Client: The target is a bacterial putative restriction endonuclease domain-containing protein.

Target sequence: MGAAQPGAKLSIDEFLAWDATQTDKVELVCGEIFAMAGAEDGHVTVALNIAIALRHHLKGSPCRADMSDMKLRVDSLGSVFYPDVMVTCSAADHQSRLVKTEPILLVEVLSPSTAAYDRGNKFAQYRQLGSLREYVLVDVESRRTDVYRKNVDGLWVLHPFEPGQAVQLASVDLLLPDADLYAEVDPPEVA

Starting minibinder: MTPVDREVRRLLRIAAESGSPEERRRAKSAFLKLMSENHPDNGGDPAQSARLNAMFIAYIRAQLQ

Predicted complex (target, then binder):
């Protein structure tokens, strides 16, 4: 009778109710709390450039682009994230003011502290979303962009874009020029 | 009880009970930092990380009452 409780898990609903009163962004990962790191200036500018391009391109369509203050819930795993940019197109998501569930496109702008997680375990979480068609990883330091795109067979295929190449976002039919992606972002130091 | 467990209990008590909003915010931020530092992804002991998470979940549930 003295055995410790099994590891407790916080439900998404409990988390969202508590998070509504908080100013710090905290992720829920499979029922456990995970604190988030802050962003660098170049990281924020790239995310903004992507959101601007998507907002302009999606004007008049049923789809919306949201930035990192919007929450994404992954019900099957009991997780809540704040993607740098996401695109949602469903009526259910349009009616939900605080949290989204059905994105077609997610973007993470990598920082050194989050890059491995964003490429690995976070992508594994996002793959559980039946709506998701593309997952974009932007490496500001190298200026490489990796797009994981879901094909008709349900397989995730890597489409890499090298520095200078326009990034194709097939889910939203957008070709994003490198110059737009890195507008007002200082180039990496060369000397 | 480990020193980290003791500090977390102290911080969560301040976060719940202090009359100063600034003290509550600082205590909460310090707790979240300790959770991050002791996470298995950062080399922390999994058993300790699980205890800290359980303490935080209990704190959250108390706040929701």
């Amino acid at each position: 009778m003295g055995a410790a409780q099994p590891g407790a898990k916080l439900s998404i609903d409990e988390f969202l109710a508590w998070d509504a009163t908080q100013t710090d962004k905290v992720e829920l990962v499979c029922g456990e709390i995970f604190a988030m790191a802050g962003a660098e200036d170049g990281h924020v500018t790239v995310a903004l450039n992507i959101a601007i391009a998507l907002r302009h391109h999606l004007k008049g369509s049923p789809c919306r682009a949201d930035m990192s203050d919007m929450k994404l819930r992954v019900d099957s795993l009991g997780s809540v994230f704040y993607p740098d940019v996401m695109v949602t197109c469903s009526a259910a998501d349009h009616q939900s003011r605080l949290v989204k569930t059905e994105p077609i496109l997610l973007v993470e702008v990598l920082s050194p502290s989050t890059a491995a997680y964003d490429r690995g375990n976070k992508f594994a979480q996002y793959r559980q979303l039946g709506s998701l068609r593309e997952y974009v990883l932007v490496d500001v330091e190298s200026r490489r962009t990796d797009v994981y795109r879901k094909n008709v067979d349900g397989l995730w295929v890597l489409h890499p874009f090298e520095p200078g190449q326009a990034v194709q976002l097939a889910s939203v039919d957008l070709l994003l020029p490198d110059a737009d992606l890195y507008a007002e972002v200082d180039p990496p130091e060369v000397a | 009880m480990t020193p980290v467990d003791r500090e977390v209990r102290r911080l969560l008590r301040i976060a719940a009970e202090s009359g100063s909003p600034e003290e509550r915010r600082r205590a909460k931020s310090a707790f979240l930092k300790l959770m991050s530092e002791n996470h298995p992804d950062n080399g922390g002991d999994p058993a300790q990380s699980a205890r800290l998470n359980a303490m935080f979940i209990a704190y959250i549930r108390a706040q929701l009452q």

None of these binders has been made or tested, so all structures and binding effects are predictions.

How does the mutant L32K+D41F fare?

Consultant: In the starting binder, Leu32 in helix 2 rests against target Val26, while Asp41 in the loop only grazes target Phe34. The mutant ranks about the same, so the start remains the parent, the design to beat. Lys32 keeps the Val26 contact, adds target Ala35 and forms a salt bridge with target Asp24, while Phe41 meets target Tyr117. These extra contacts bring no evident net benefit.

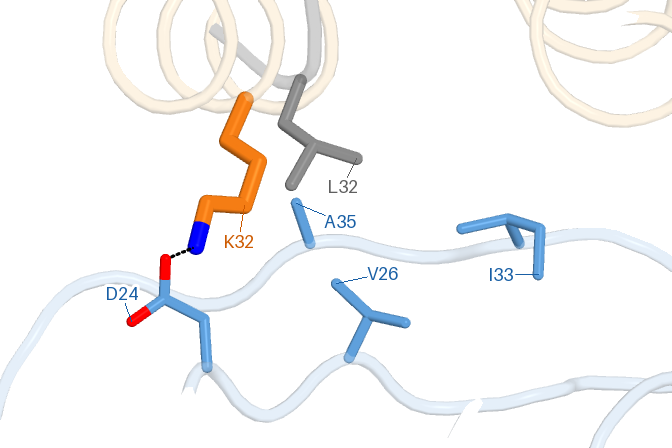
L32K beside target Asp24, Val26 and Ala35, with the old side chain gray, the new one orange and target residues blue. Here and below, any dashes link polar atoms that lie close in one sampled model; a bond that most other predictions lack is treated as absent in the text.

Client: What about D41I on its own?

Consultant: This replaces the same loop aspartate at the edge of target Phe34. Computed binding goes up, and the mutant becomes the parent. Ile41 packs against both Phe34 and Tyr117 of the target. A hydrophobic side chain probably suits these aromatic rings better than a carboxylate, which is costly to pull out of water.

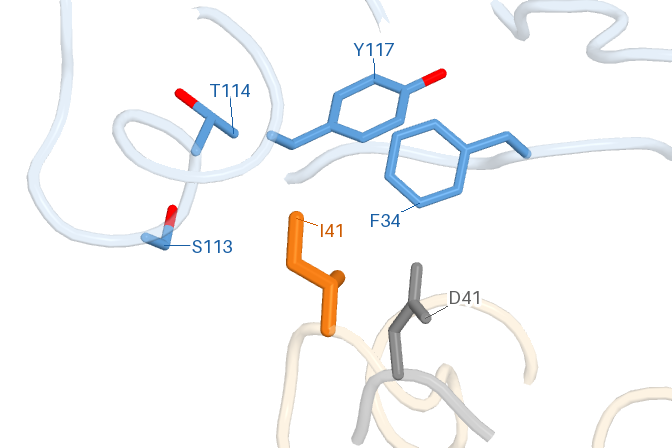
D41I with target Phe34, Ser113 and Tyr117.

Client: What does S36R do?

Consultant: Binder Ser36, in helix 2, makes only glancing contact with target Ala35. The ranking hardly moves, and the parent stays. The longer arginine does lie against Ala35, but that small surface apparently offers too little to matter here.

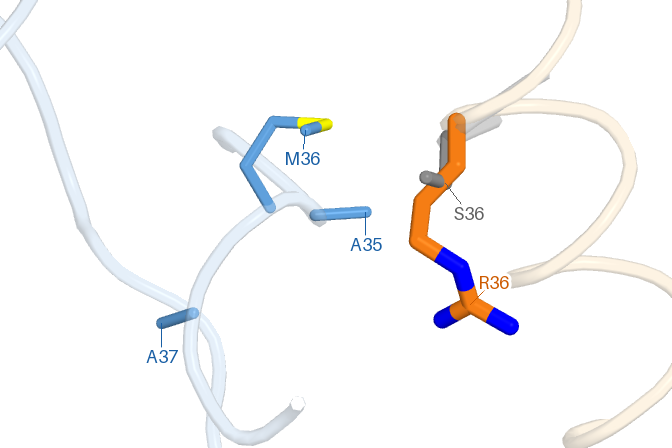
S36R with target Ala35, Met36 and Ala37.

Client: And I41M, back in the loop?

Consultant: The parent's Ile41 sits against target Phe34 and Tyr117. Computed binding is essentially unchanged, so isoleucine is kept. Methionine reaches the same two rings, which suggests that hydrophobic character matters more here than exact shape.

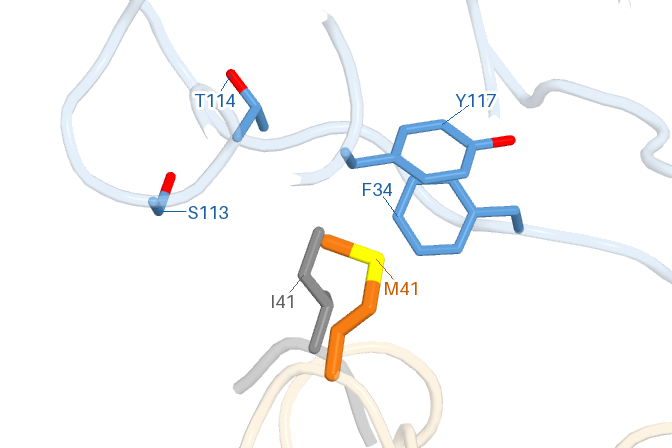
I41M with target Phe34 and Tyr117.

Client: How does S36T compare?

Consultant: Again the residue replaced is the serine that skims target Ala35. This mutant ranks level with the parent and is set aside. Threonine only brushes target Met36 and Ala37, so its extra methyl group seems insufficient to build a real contact.

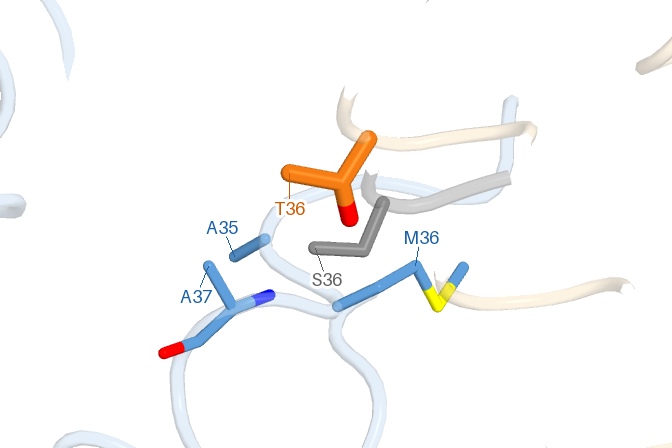
S36T with target Ala35, Met36 and Ala37.

Client: What happens with I60V?

Consultant: Ile60, in the binder's helix 3, nestles against target Leu10, Trp18 and Ile33. The modelled interaction gets weaker, and the parent keeps isoleucine. Valine still meets Leu10 and Trp18 but no longer reaches Ile33. Being one carbon smaller, it probably leaves this hydrophobic patch underfilled, and a hydrogen bond gained between binder Ser29 and target Asp24 does not compensate.

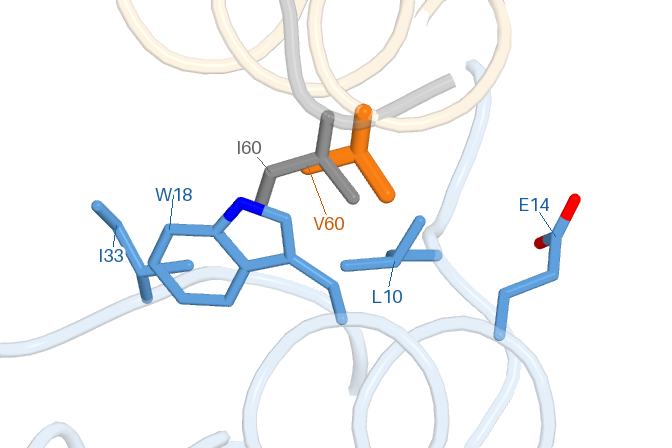
I60V with target Leu10, Trp18 and Ile33.

Client: What about F56M+A62R?

Consultant: Both are in helix 3, where Phe56 leans on target Trp18 and Ile33, and Ala62 has no lasting contact with the target. The mutant ranks better, and both replacements pass into the new parent. Met56 touches the same two residues, Arg62 finds no steady partner, and binder Lys28 loses its hydrogen bond to target Gln22. Flexible methionine may fit more easily than a rigid ring, or arginine may complement the target's net negative charge, but neither replacement can be credited separately.

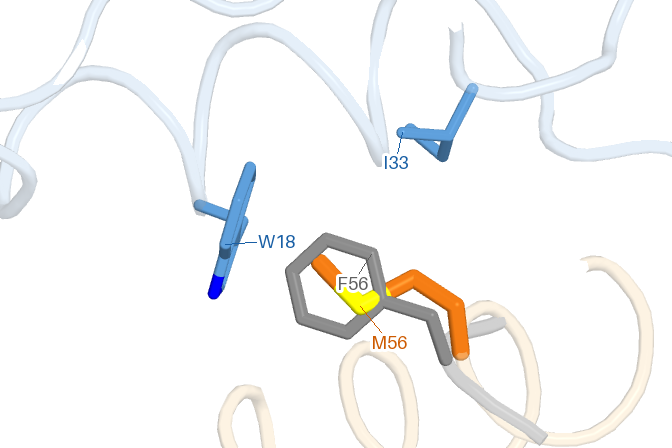
F56M with target Trp18 and Ile33.

Client: How does H39Y+I57L come out?

Consultant: His39, in the binder's loop, lies against target Phe34, and Ile57 in helix 3 covers target Ala8, Lys9 and Leu10. Computed binding goes down sharply, so neither replacement is kept. Both new residues retain those contacts, and Tyr39 adds a hydrogen bond to target Glu32, but binder Met35 comes away from target Ile33. The contacts hardly explain so large a drop. The larger ring or the altered branching might disturb the fit.

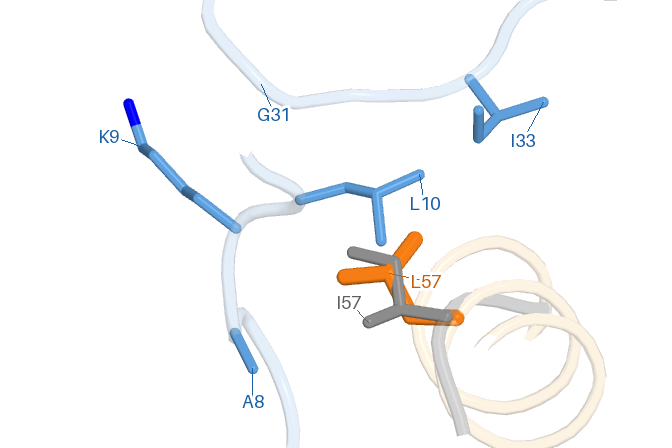
I57L with target Ala8, Lys9 and Leu10.

Client: And F31A+S36R?

Consultant: In helix 2, Phe31 makes no consistent contact with the target, and Ser36 just skims target Ala35. This mutant is expected to be a stronger binder and takes over as the parent. Ala31 stays off the target, while Arg36 lies along target Ala35 and Ala37. Binder Lys28 regains its hydrogen bond to target Gln22 and adds a salt bridge to target Asp24, though binder Met56 loses touch with target Trp18.

S36R alone made little difference in an earlier parent, so the gain may come from F31A or from the combination. Perhaps removing the bulky ring lets helix 2 settle differently.

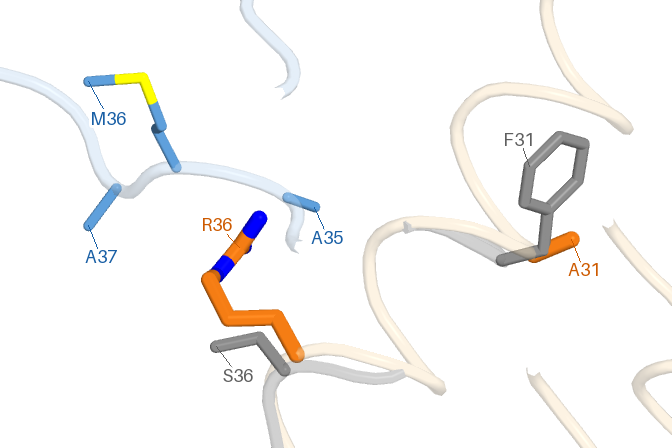
F31A+S36R with target Ala35, Met36 and Ala37.

Client: What does R36E do to that parent?

Consultant: It swaps out the arginine resting on target Ala35 and Ala37. The mutant ranks far lower, so Arg36 stays. No reliable bound arrangement is predicted, which leaves no new contacts to describe. Since serine, threonine and arginine are all tolerated here, the likely problem is the negative charge, which an already acidic target could repel.

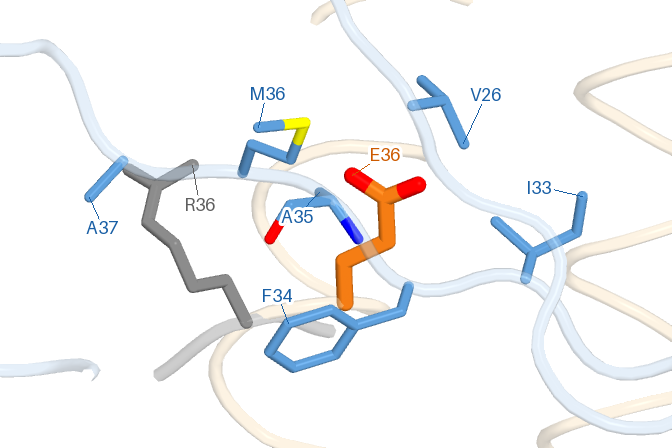
R36E laid onto the parent's pose, with target Ala35, Met36 and Ala37.

Client: What about A16F?

Consultant: Ala16 is in the binder's helix 1 and has no regular partner on the target. The modelled interaction is about as strong as before, and the parent is retained. Phenylalanine finds no partner either, presumably because this position lies outside the binding face.

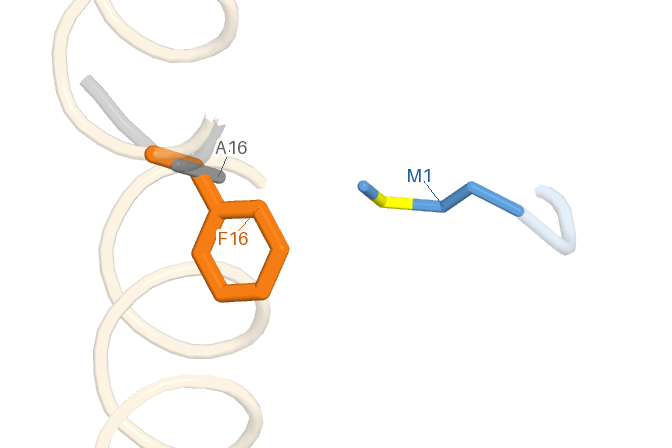
A16F with target Met1.

Client: Where does M55V+L64H rank?

Consultant: In helix 3, Met55 does not steadily engage the target, whereas Leu64 sits against target Glu14, Ala17 and Trp18. The pair ranks alongside the parent and is not carried forward. Val55 remains unengaged. His64 keeps Ala17 and Trp18 and hydrogen bonds to the Trp18 backbone, but gives up Glu14. Binder Met35 and Arg61 also lose their packing against target Ile33 and Glu14, respectively, so gains and losses may cancel.

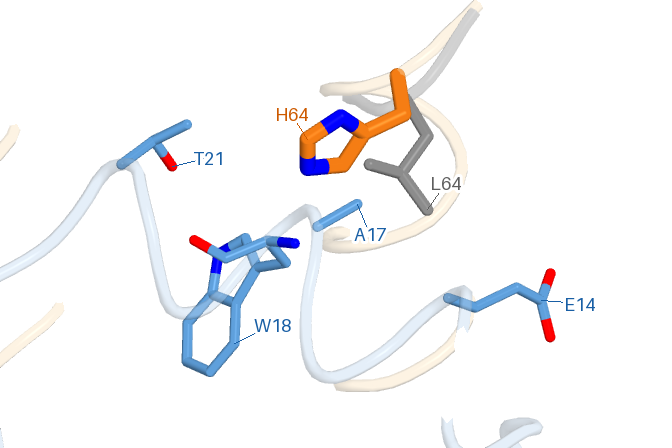
L64H with target Glu14, Ala17 and Trp18.

Client: And the mutant M35Y+I60M?

Consultant: Met35 in helix 2 and Ile60 in helix 3 both touch target Ile33, and Ile60 also meets target Leu10 and Trp18. Computed binding holds roughly steady, leaving the parent in place. Tyr35 packs against Ile33 and hydrogen bonds to its backbone, while Met60 keeps Trp18 and Ile33 but loses Leu10. Other contacts shift too: binder Tyr59 reaches target Trp18, for example, and binder Ser29 loses its hydrogen bond to target Asp24. This looks like a different fit of similar quality.

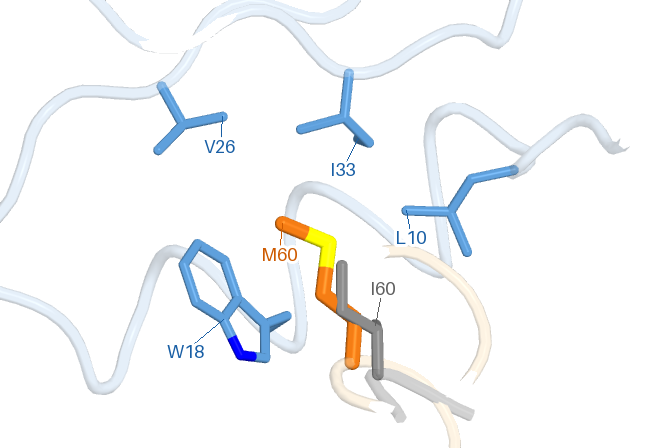
I60M with target Leu10, Trp18 and Ile33.

Client: What is the effect of K28N+R61E?

Consultant: Lys28, in helix 2, hydrogen bonds to target Gln22 and pairs with target Asp24. Arg61, in helix 3, packs and forms a salt bridge with target Glu14, and hydrogen bonds to the backbone of target Lys9. The modelled interaction gets much weaker, and the parent stands. The mutant cannot be placed on the target with confidence. It probably forfeits both salt bridges and sets a negative charge beside Glu14, though each replacement's share is unknown.

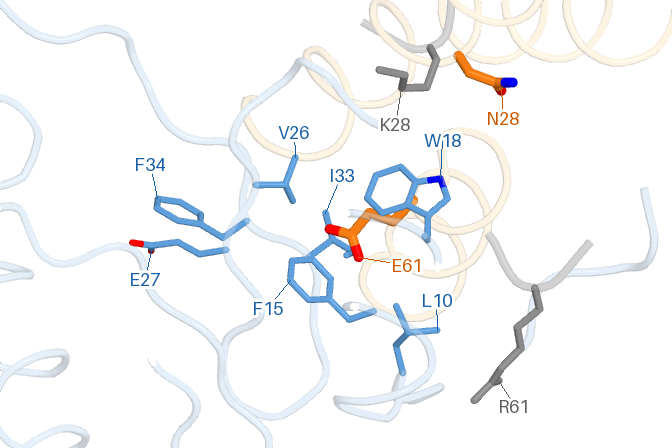
K28N+R61E laid onto the parent's pose, with target Leu10, Trp18, Val26 and Glu27.

Client: How about N53W+M56W?

Consultant: Both lie in helix 3. Asn53 fits against target Glu32 and Ile33 and hydrogen bonds to the Ile33 backbone, and Met56 also touches Ile33. This mutant ranks far worse and is dropped. Its position on the target is too uncertain to assign contacts. Two tryptophans may crowd the target's strand and disrupt the backbone hydrogen bond, but either alone could be responsible.

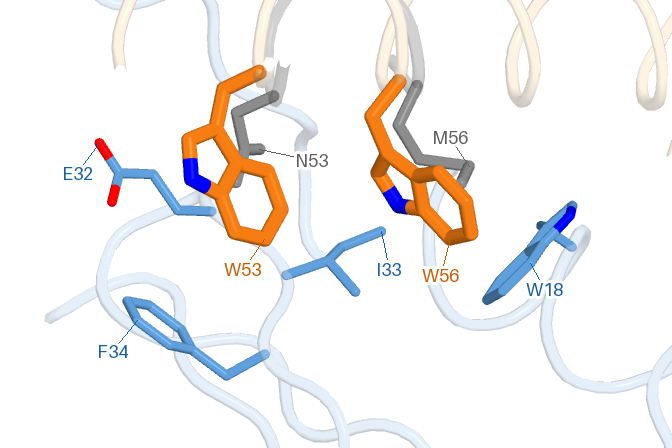
N53W+M56W with target Trp18, Glu32, Ile33 and Phe34.

Client: Which design ranks highest overall?

Consultant: The one carrying F31A+S36R+D41I+F56M+A62R. It ranks far better than the start, and its interface is predicted with confidence.

Its sequence: MTPVDREVRRLLRIAAESGSPEERRRAKSAALKLMRENHPINGGDPAQSARLNAMMIAYIRRQLQ

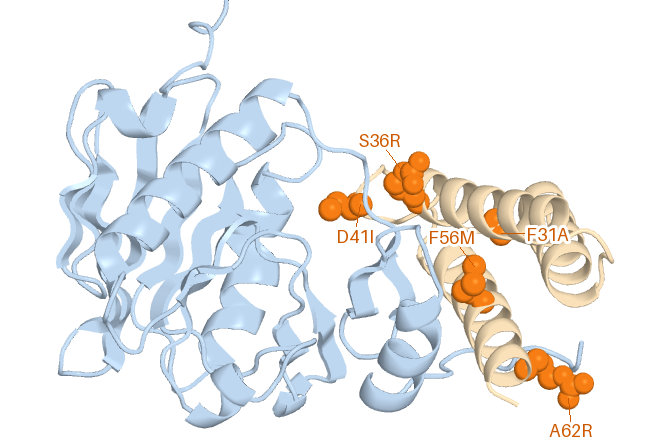
The whole final complex, with the target pale blue, the binder pale orange and side chains that differ from the start as orange spheres.

Client: So what does this target want from a binder?

Consultant: The predictions favor hydrophobic cover for target Leu10, Trp18 and Ile33, supplied by binder Met35, Met56, Ile57, Ile60 and Leu64, with binder Leu32 over target Val26. In the binder's loop, they favor keeping His39 on target Phe34 and placing isoleucine or methionine at 41, against target Phe34 and Tyr117.

Around that core, they favor a compact Asn53 bonding to the backbone of target Ile33, and positive side chains: Lys28 for target Asp24, Arg61 for target Glu14, and Arg36, accompanied by Ala31, along target Ala35 and Ala37.

They argue against aspartate at binder position 41, glutamate at 36 and the smaller valine at 60. H39Y+I57L, K28N+R61E and N53W+M56W are strongly disfavored as pairs. Extra contacts alone do not ensure a higher rank, and a close fit with complementary charge appears to count for more.